# Fitting a minibinder to a transposase domain

How does a small helical protein grip a surface that mixes oily and charged side chains? Covering nonpolar groups can pay well, but a charge stripped of water needs a partner in return. That is the problem posed by this site on the transposase IS200-like domain-containing protein from a Caldilineaceae bacterium.

Target sequence: MASFAEFFTANLFFVTQHSVGGEPVLVNEMMMRLMQVALNWAKERAPYERVGYLFLPDQIHLLLRPTGTATLDRIMQRTRQRFQLEYHELLNMPGETLLWQEDYEARRVQDVEQLALYLDAMHLLPVERGLVEQPAAWPYSSVTLWQERGIYPPRWGWRVPTTVPNDS

Starting binder, 76 residues: MTLLDLIKSKGMTDEMIDEVEKKMIKLARDNIDKYPFLSDLIPPTADYIIERYSSLNLTKEEALGVINYILVYKHN

A model of the two together, with the target as the first chain:
């Protein structure tokens, strides 16, 4: 590992996991917490570092760095399976109803500039979706962790410059 | 070998890395209209590293590597 580029190309991914049919699954605090539990459970056998996250009702976004011998496929498969098991037990339903698509989208993060773009886009998405007026108002987001580091100022996302399309 | 080991092999110390992070935070806080996004902070932080520690003769790739360490590894 002699070059800085090798650390980007090795193991950082931007992941999107969609619900089946776009159905809202993460509809309350209990379901949001269940997703965190499922991700933590998956980490025990398929270790990873989570650089960022966003949970929406019908999808989750993750910036993940698998570690050791873990693969992204294993991390996501274990997460989906654990969530669905616990969901069905909680709701006393048959354990075969799928809630999350079996595939997911993943993009390898190429460099720190692209990482910054993914973090910005992901953390702003609840505002862009009209769920909240500012990023930190969405509680199921890593944005507050990044704010605590000082890298996003407390009013970040309130002062996003608006490119005024069609006015110019 | 870790990314931190590589950074230190170029002459950066833990104190210098902390100074860079503090500079990023200050840039974000003091210039929100100019740097409203994290992605906007990357180029001026890289320039700061190269100029502030010019005796180390860091390339842009190496300066970006320091930022990568701060964002991805330092706090994990």

All structures and binding effects here are computed and would need experiments to confirm them. Each trial mutates the best binder so far, the template, and is compared with it. Only a predicted improvement replaces the template.

## Helix 4 and the helix 3 groove

Trial 1, Gly65Ile, is predicted to weaken binding. In helix 4, glycine only grazes the target's Phe4, whereas isoleucine rests against Phe4 and Phe8. However, binder Leu3 and Ile7 lose Phe4, suggesting that the added bulk displaces helix 1.

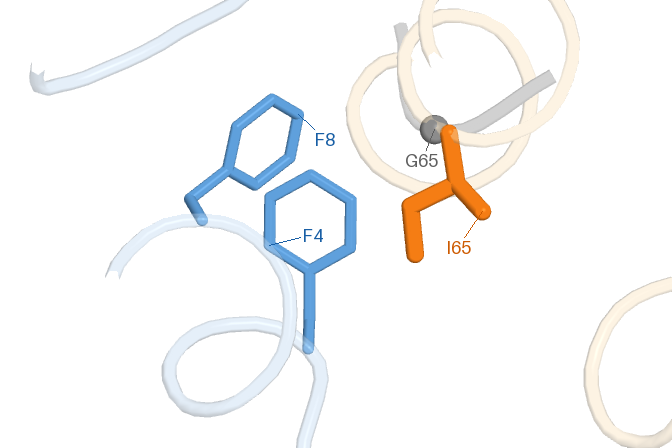
Gly65Ile beside target Phe4 and Phe8, with the old side chain gray, the new one orange and target residues blue. Here and below, any dashes link polar atoms that lie close in one sampled model; the text counts only contacts that most of the models share.

With trial 2, Ala28Leu + Asp33Glu + Ser39Lys, predicted affinity falls sharply, and no reliable bound structure emerges. In the template, Ala28 and Asp33 of helix 2 contribute little contact, but Ser39 of helix 3 sits against target Ala116 and Leu117 and hydrogen-bonds to Asp120. Lysine may not fit there, though the three mutations cannot be separated.

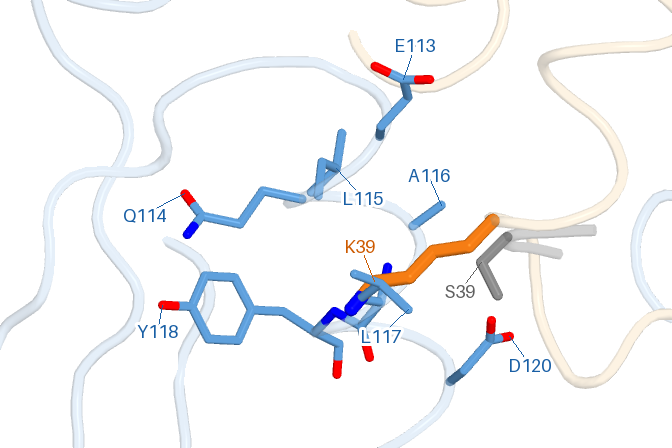
Ser39Lys, overlaid on the template's pose, beside target residues including Ala116, Leu117 and Asp120.

Trial 3, Ile67His + Asn68His + Val72Tyr, is predicted to be very harmful, and its docking is also uncertain. In the template's helix 4, Ile67 and Asn68 cover target Val112, Asn68 also meets Phe8, and Val72 brushes Val51 and Leu115. The new rings may collectively crowd this nonpolar patch.

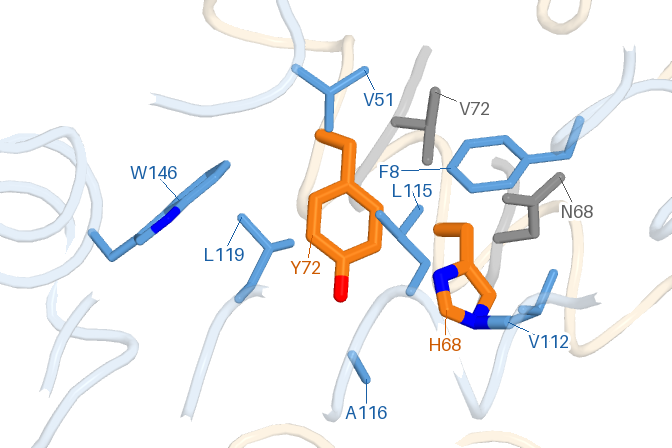
Val72Tyr and Asn68His among target residues including Phe8, Val51, Val112 and Leu115.

Trial 4, Leu38Lys, is predicted to weaken binding greatly. This helix 3 leucine nestles among the target's Ala116, Leu119, Ile151 and Tyr152. Lysine keeps the backbone hydrogen bond to Asp120 and most of those neighbors, exchanging Ala116 for Trp146. The likely cost is burying a charge in an oily groove.

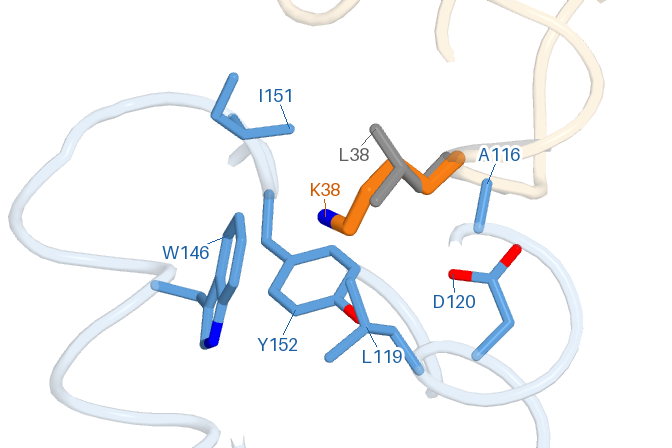
Leu38Lys amid target Ala116, Leu119, Asp120, Trp146, Ile151 and Tyr152.

In trial 5, Asn68Glu, predicted affinity rises. Glutamate preserves asparagine's contacts with target Phe8 and Val112 and adds a hydrogen bond to the Thr9 backbone. Its extra length plausibly brings a polar partner within reach. Glu68 enters the template.

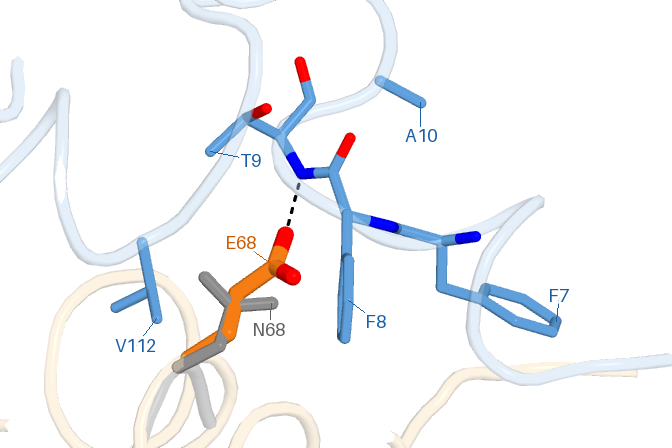
Asn68Glu beside target Phe7, Phe8, Thr9, Ala10 and Val112.

## Around the target's Arg149 and Phe4

Trial 6, Glu21Asn, is predicted to be harmful. Glu21 in helix 2 forms a salt bridge with target Arg149, while the shorter, neutral asparagine finds no lasting partner. Binder His75 replaces Ile70 in making a backbone hydrogen bond to that arginine, which apparently cannot compensate for the lost charge pair.

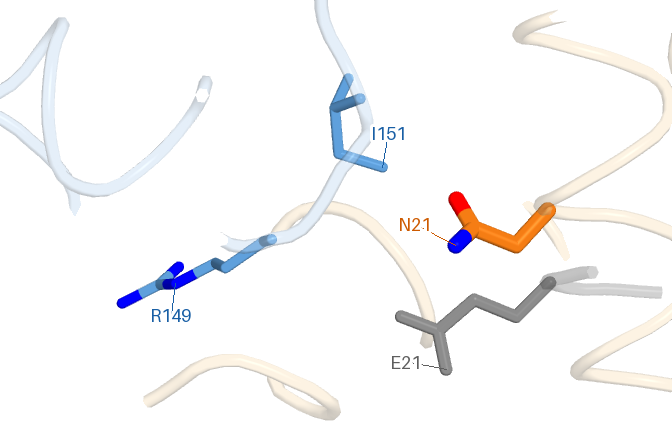
Glu21Asn near target Arg149 and Ile151.

Predicted affinity decreases steeply in trial 7, Ile7Arg. Isoleucine in helix 1 lies against the target's Phe4; with arginine, the complex cannot be modelled confidently. A long, charged side chain is probably a poor substitute for this compact nonpolar contact.

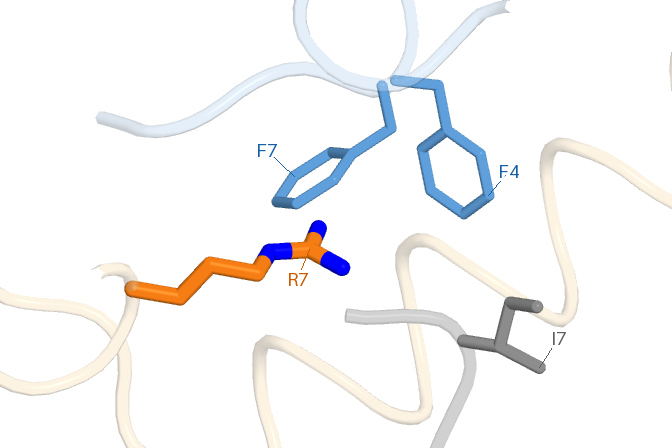
Ile7Arg, overlaid on the template's pose, near target Phe4 and Phe7.

Trial 8, Leu6Asn + Ile25His + Gly65Tyr, is predicted to weaken binding severely. Asn6 gives up leucine's contacts with target Ser3, Phe4 and Phe7, and binder Leu3 and Ile7 again leave Phe4. Tyr65 reaches target Phe7, while His25 keeps isoleucine's contact with Gly150, adds Ile151 and hydrogen-bonds to the Arg149 backbone. Losing helix 1's grip seems to outweigh these gains.

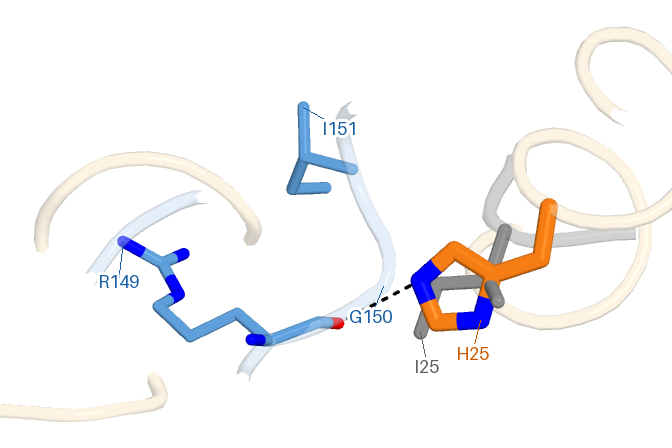
Ile25His beside target Arg149, Gly150 and Ile151.

Trial 9, Leu64Ile, lowers predicted affinity. Both isomers touch target Phe8 and Val112 from helix 4, so the contacts do not explain the difference. Isoleucine's branching near the backbone may suit the helix less well.

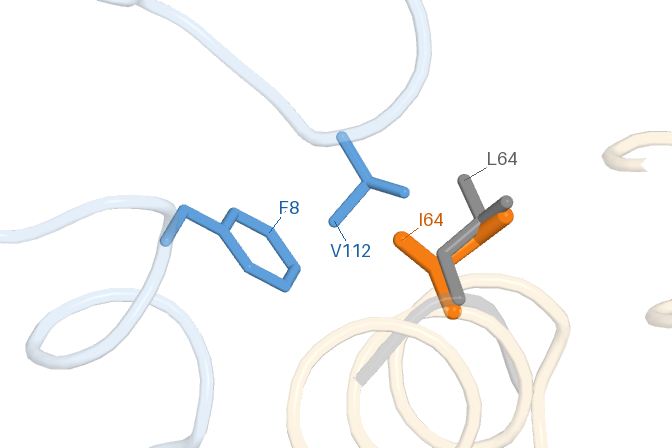
Leu64Ile next to target Phe8 and Val112.

## The rim of the interface

Trial 10, Ile32Gln + Phe37Tyr + Tyr73Phe, is predicted to strengthen binding. Partners stay the same: position 32 in helix 2 meets target Pro153, loop position 37 meets Asp120, Leu124 and Trp156, and position 73 in helix 4 meets Arg65. The contacts offer no explanation, and no single mutation can take the credit. All three carry forward.

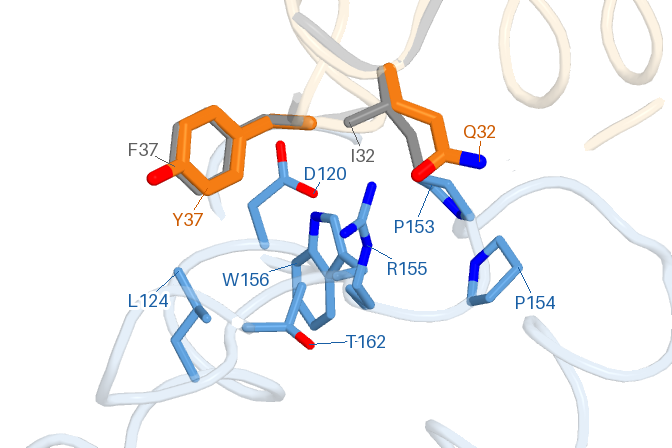
Phe37Tyr and Ile32Gln near target residues including Asp120, Leu124, Pro153 and Trp156.

Predicted affinity increases with trial 11, Thr45Tyr + Ser54Pro + Glu62Asp. Positions 45, in helix 3, and 54, in a loop, make no steady target contact before or after, and Asp62 in helix 4 touches target Phe4 as glutamate did. Binder Leu71 gains target Ile151, but Tyr37 loses Trp156, Leu38 loses Leu119, and Glu61 loses its hydrogen bond to the Ala5 backbone. The cause is unclear, although proline might stiffen its loop. The template takes all three.

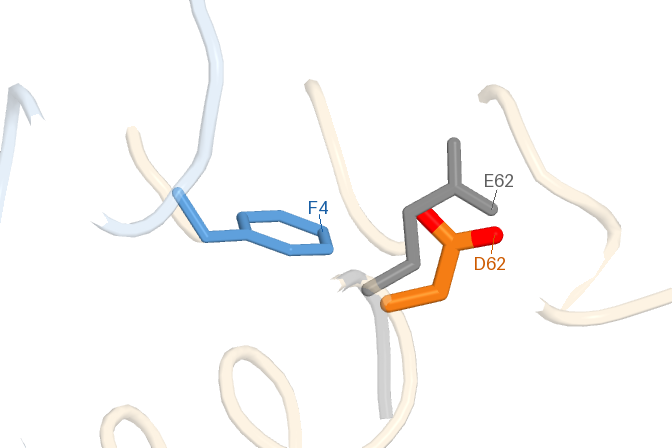
Glu62Asp beside target Phe4.

## Along the target's Trp146 to Trp156 stretch

Trial 12, Ile7Met + Gly65Ile + Leu71Ser, is predicted to be strongly harmful. Met7 loses target Phe4 as Ile65 moves onto it. Ser71, in helix 4, retains leucine's contact with target Trp146 and its backbone hydrogen bond to Arg149, but lets go of Ile151. Binder Glu21 also loses its salt bridge. Thinner nonpolar packing at both patches may contribute.

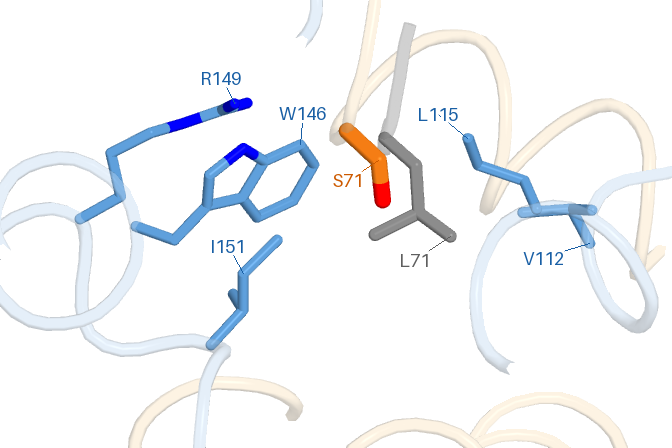
Leu71Ser among target Val112, Leu115, Trp146, Arg149 and Ile151.

In trial 13, Glu21Trp, predicted affinity falls a long way. Tryptophan merely skims target Arg149, and gains elsewhere, such as binder Tyr37 recovering target Trp156, do not make up for it. Two neutral replacements have now removed the salt bridge, pointing to the value of the negative charge.

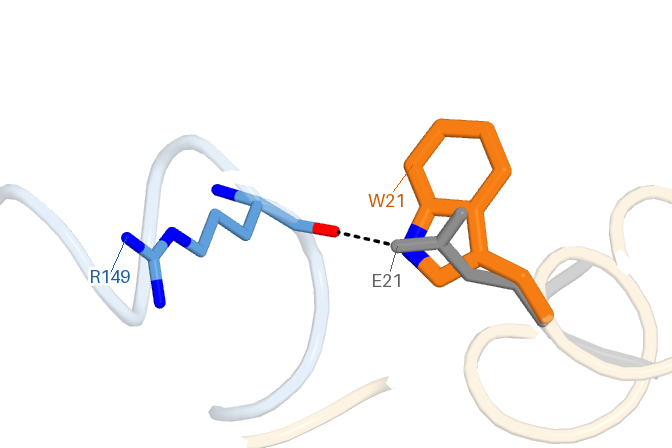
Glu21Trp beside target Arg149.

Trial 14, Asp33Glu + Tyr37Phe + Phe73Tyr, is predicted to be harmless but no better, so the template stands. Position 33 remains off the target, while 37 still meets target Asp120 and Leu124, and 73 still meets Arg65. Restoring both original aromatics with so little effect suggests that their hydroxyl groups are not decisive.

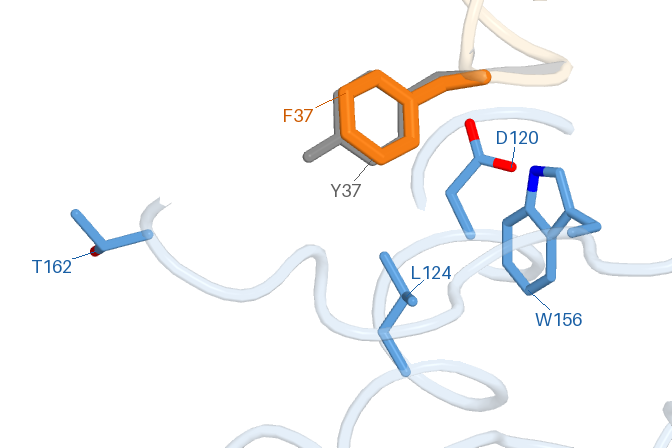
Tyr37Phe near target Asp120, Leu124, Trp156 and Thr162.

Trial 15, Ala28Leu + Leu38Ile + Leu71Ala, is predicted to weaken binding drastically. Leu28 turns alanine's glancing contact into packing against target Ile151, Tyr152, Pro153 and Trp156, and Ile38 keeps leucine's partners while adding Trp156. Yet Ala71 scarcely reaches target Trp146 or Arg149 and loses Ile151, and binder Glu21's salt bridge disappears. Shrinking Leu71 is a plausible culprit, though it is never tested alone.

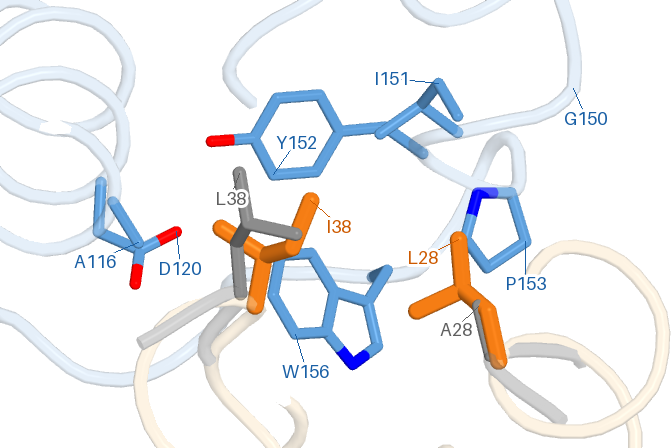
Leu38Ile and Ala28Leu among target residues including Ala116, Ile151, Tyr152, Pro153 and Trp156.

## What the surface asks for

The best design comes from trial 11 and carries Ile32Gln + Phe37Tyr + Thr45Tyr + Ser54Pro + Glu62Asp + Asn68Glu + Tyr73Phe. Its interface is modelled confidently, and its predicted affinity is far above that of the starting binder.

Final sequence: MTLLDLIKSKGMTDEMIDEVEKKMIKLARDNQDKYPYLSDLIPPYADYIIERYPSLNLTKEDALGVIEYILVFKHN

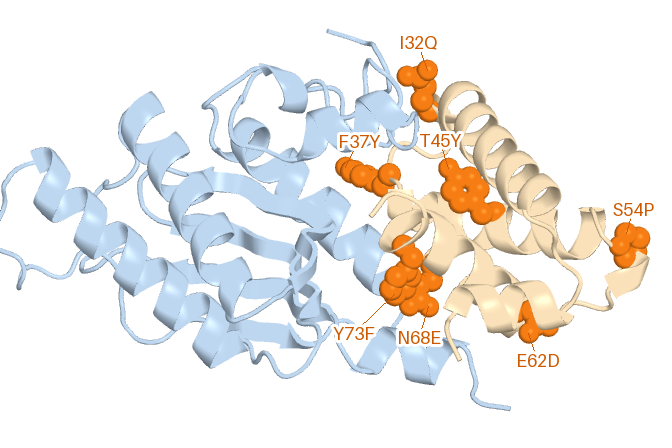
The final complex, with the target pale blue, the binder pale orange and side chains that differ from the start as orange spheres.

The predictions favor nonpolar side chains at binder positions 3, 6 and 7 against target Phe4, with a small residue at 65 leaving them room. They favor leucine at binder 38, in the groove by target Ala116 and Tyr152, and at 64, against Val112. Less directly, they support Leu71 against target Trp146 and Ile151, and Ser39 beside Asp120.

Glutamate is preferred at binder position 21, pairing with target Arg149, and at 68, although its hydrogen bond to target Thr9 does not persist in the final model. Positions 37 and 73 appear to accept either phenylalanine or tyrosine. The predictions argue against positive charge at 7 or 38, a neutral residue at 21, and extra bulk that wins new contacts by displacing established ones.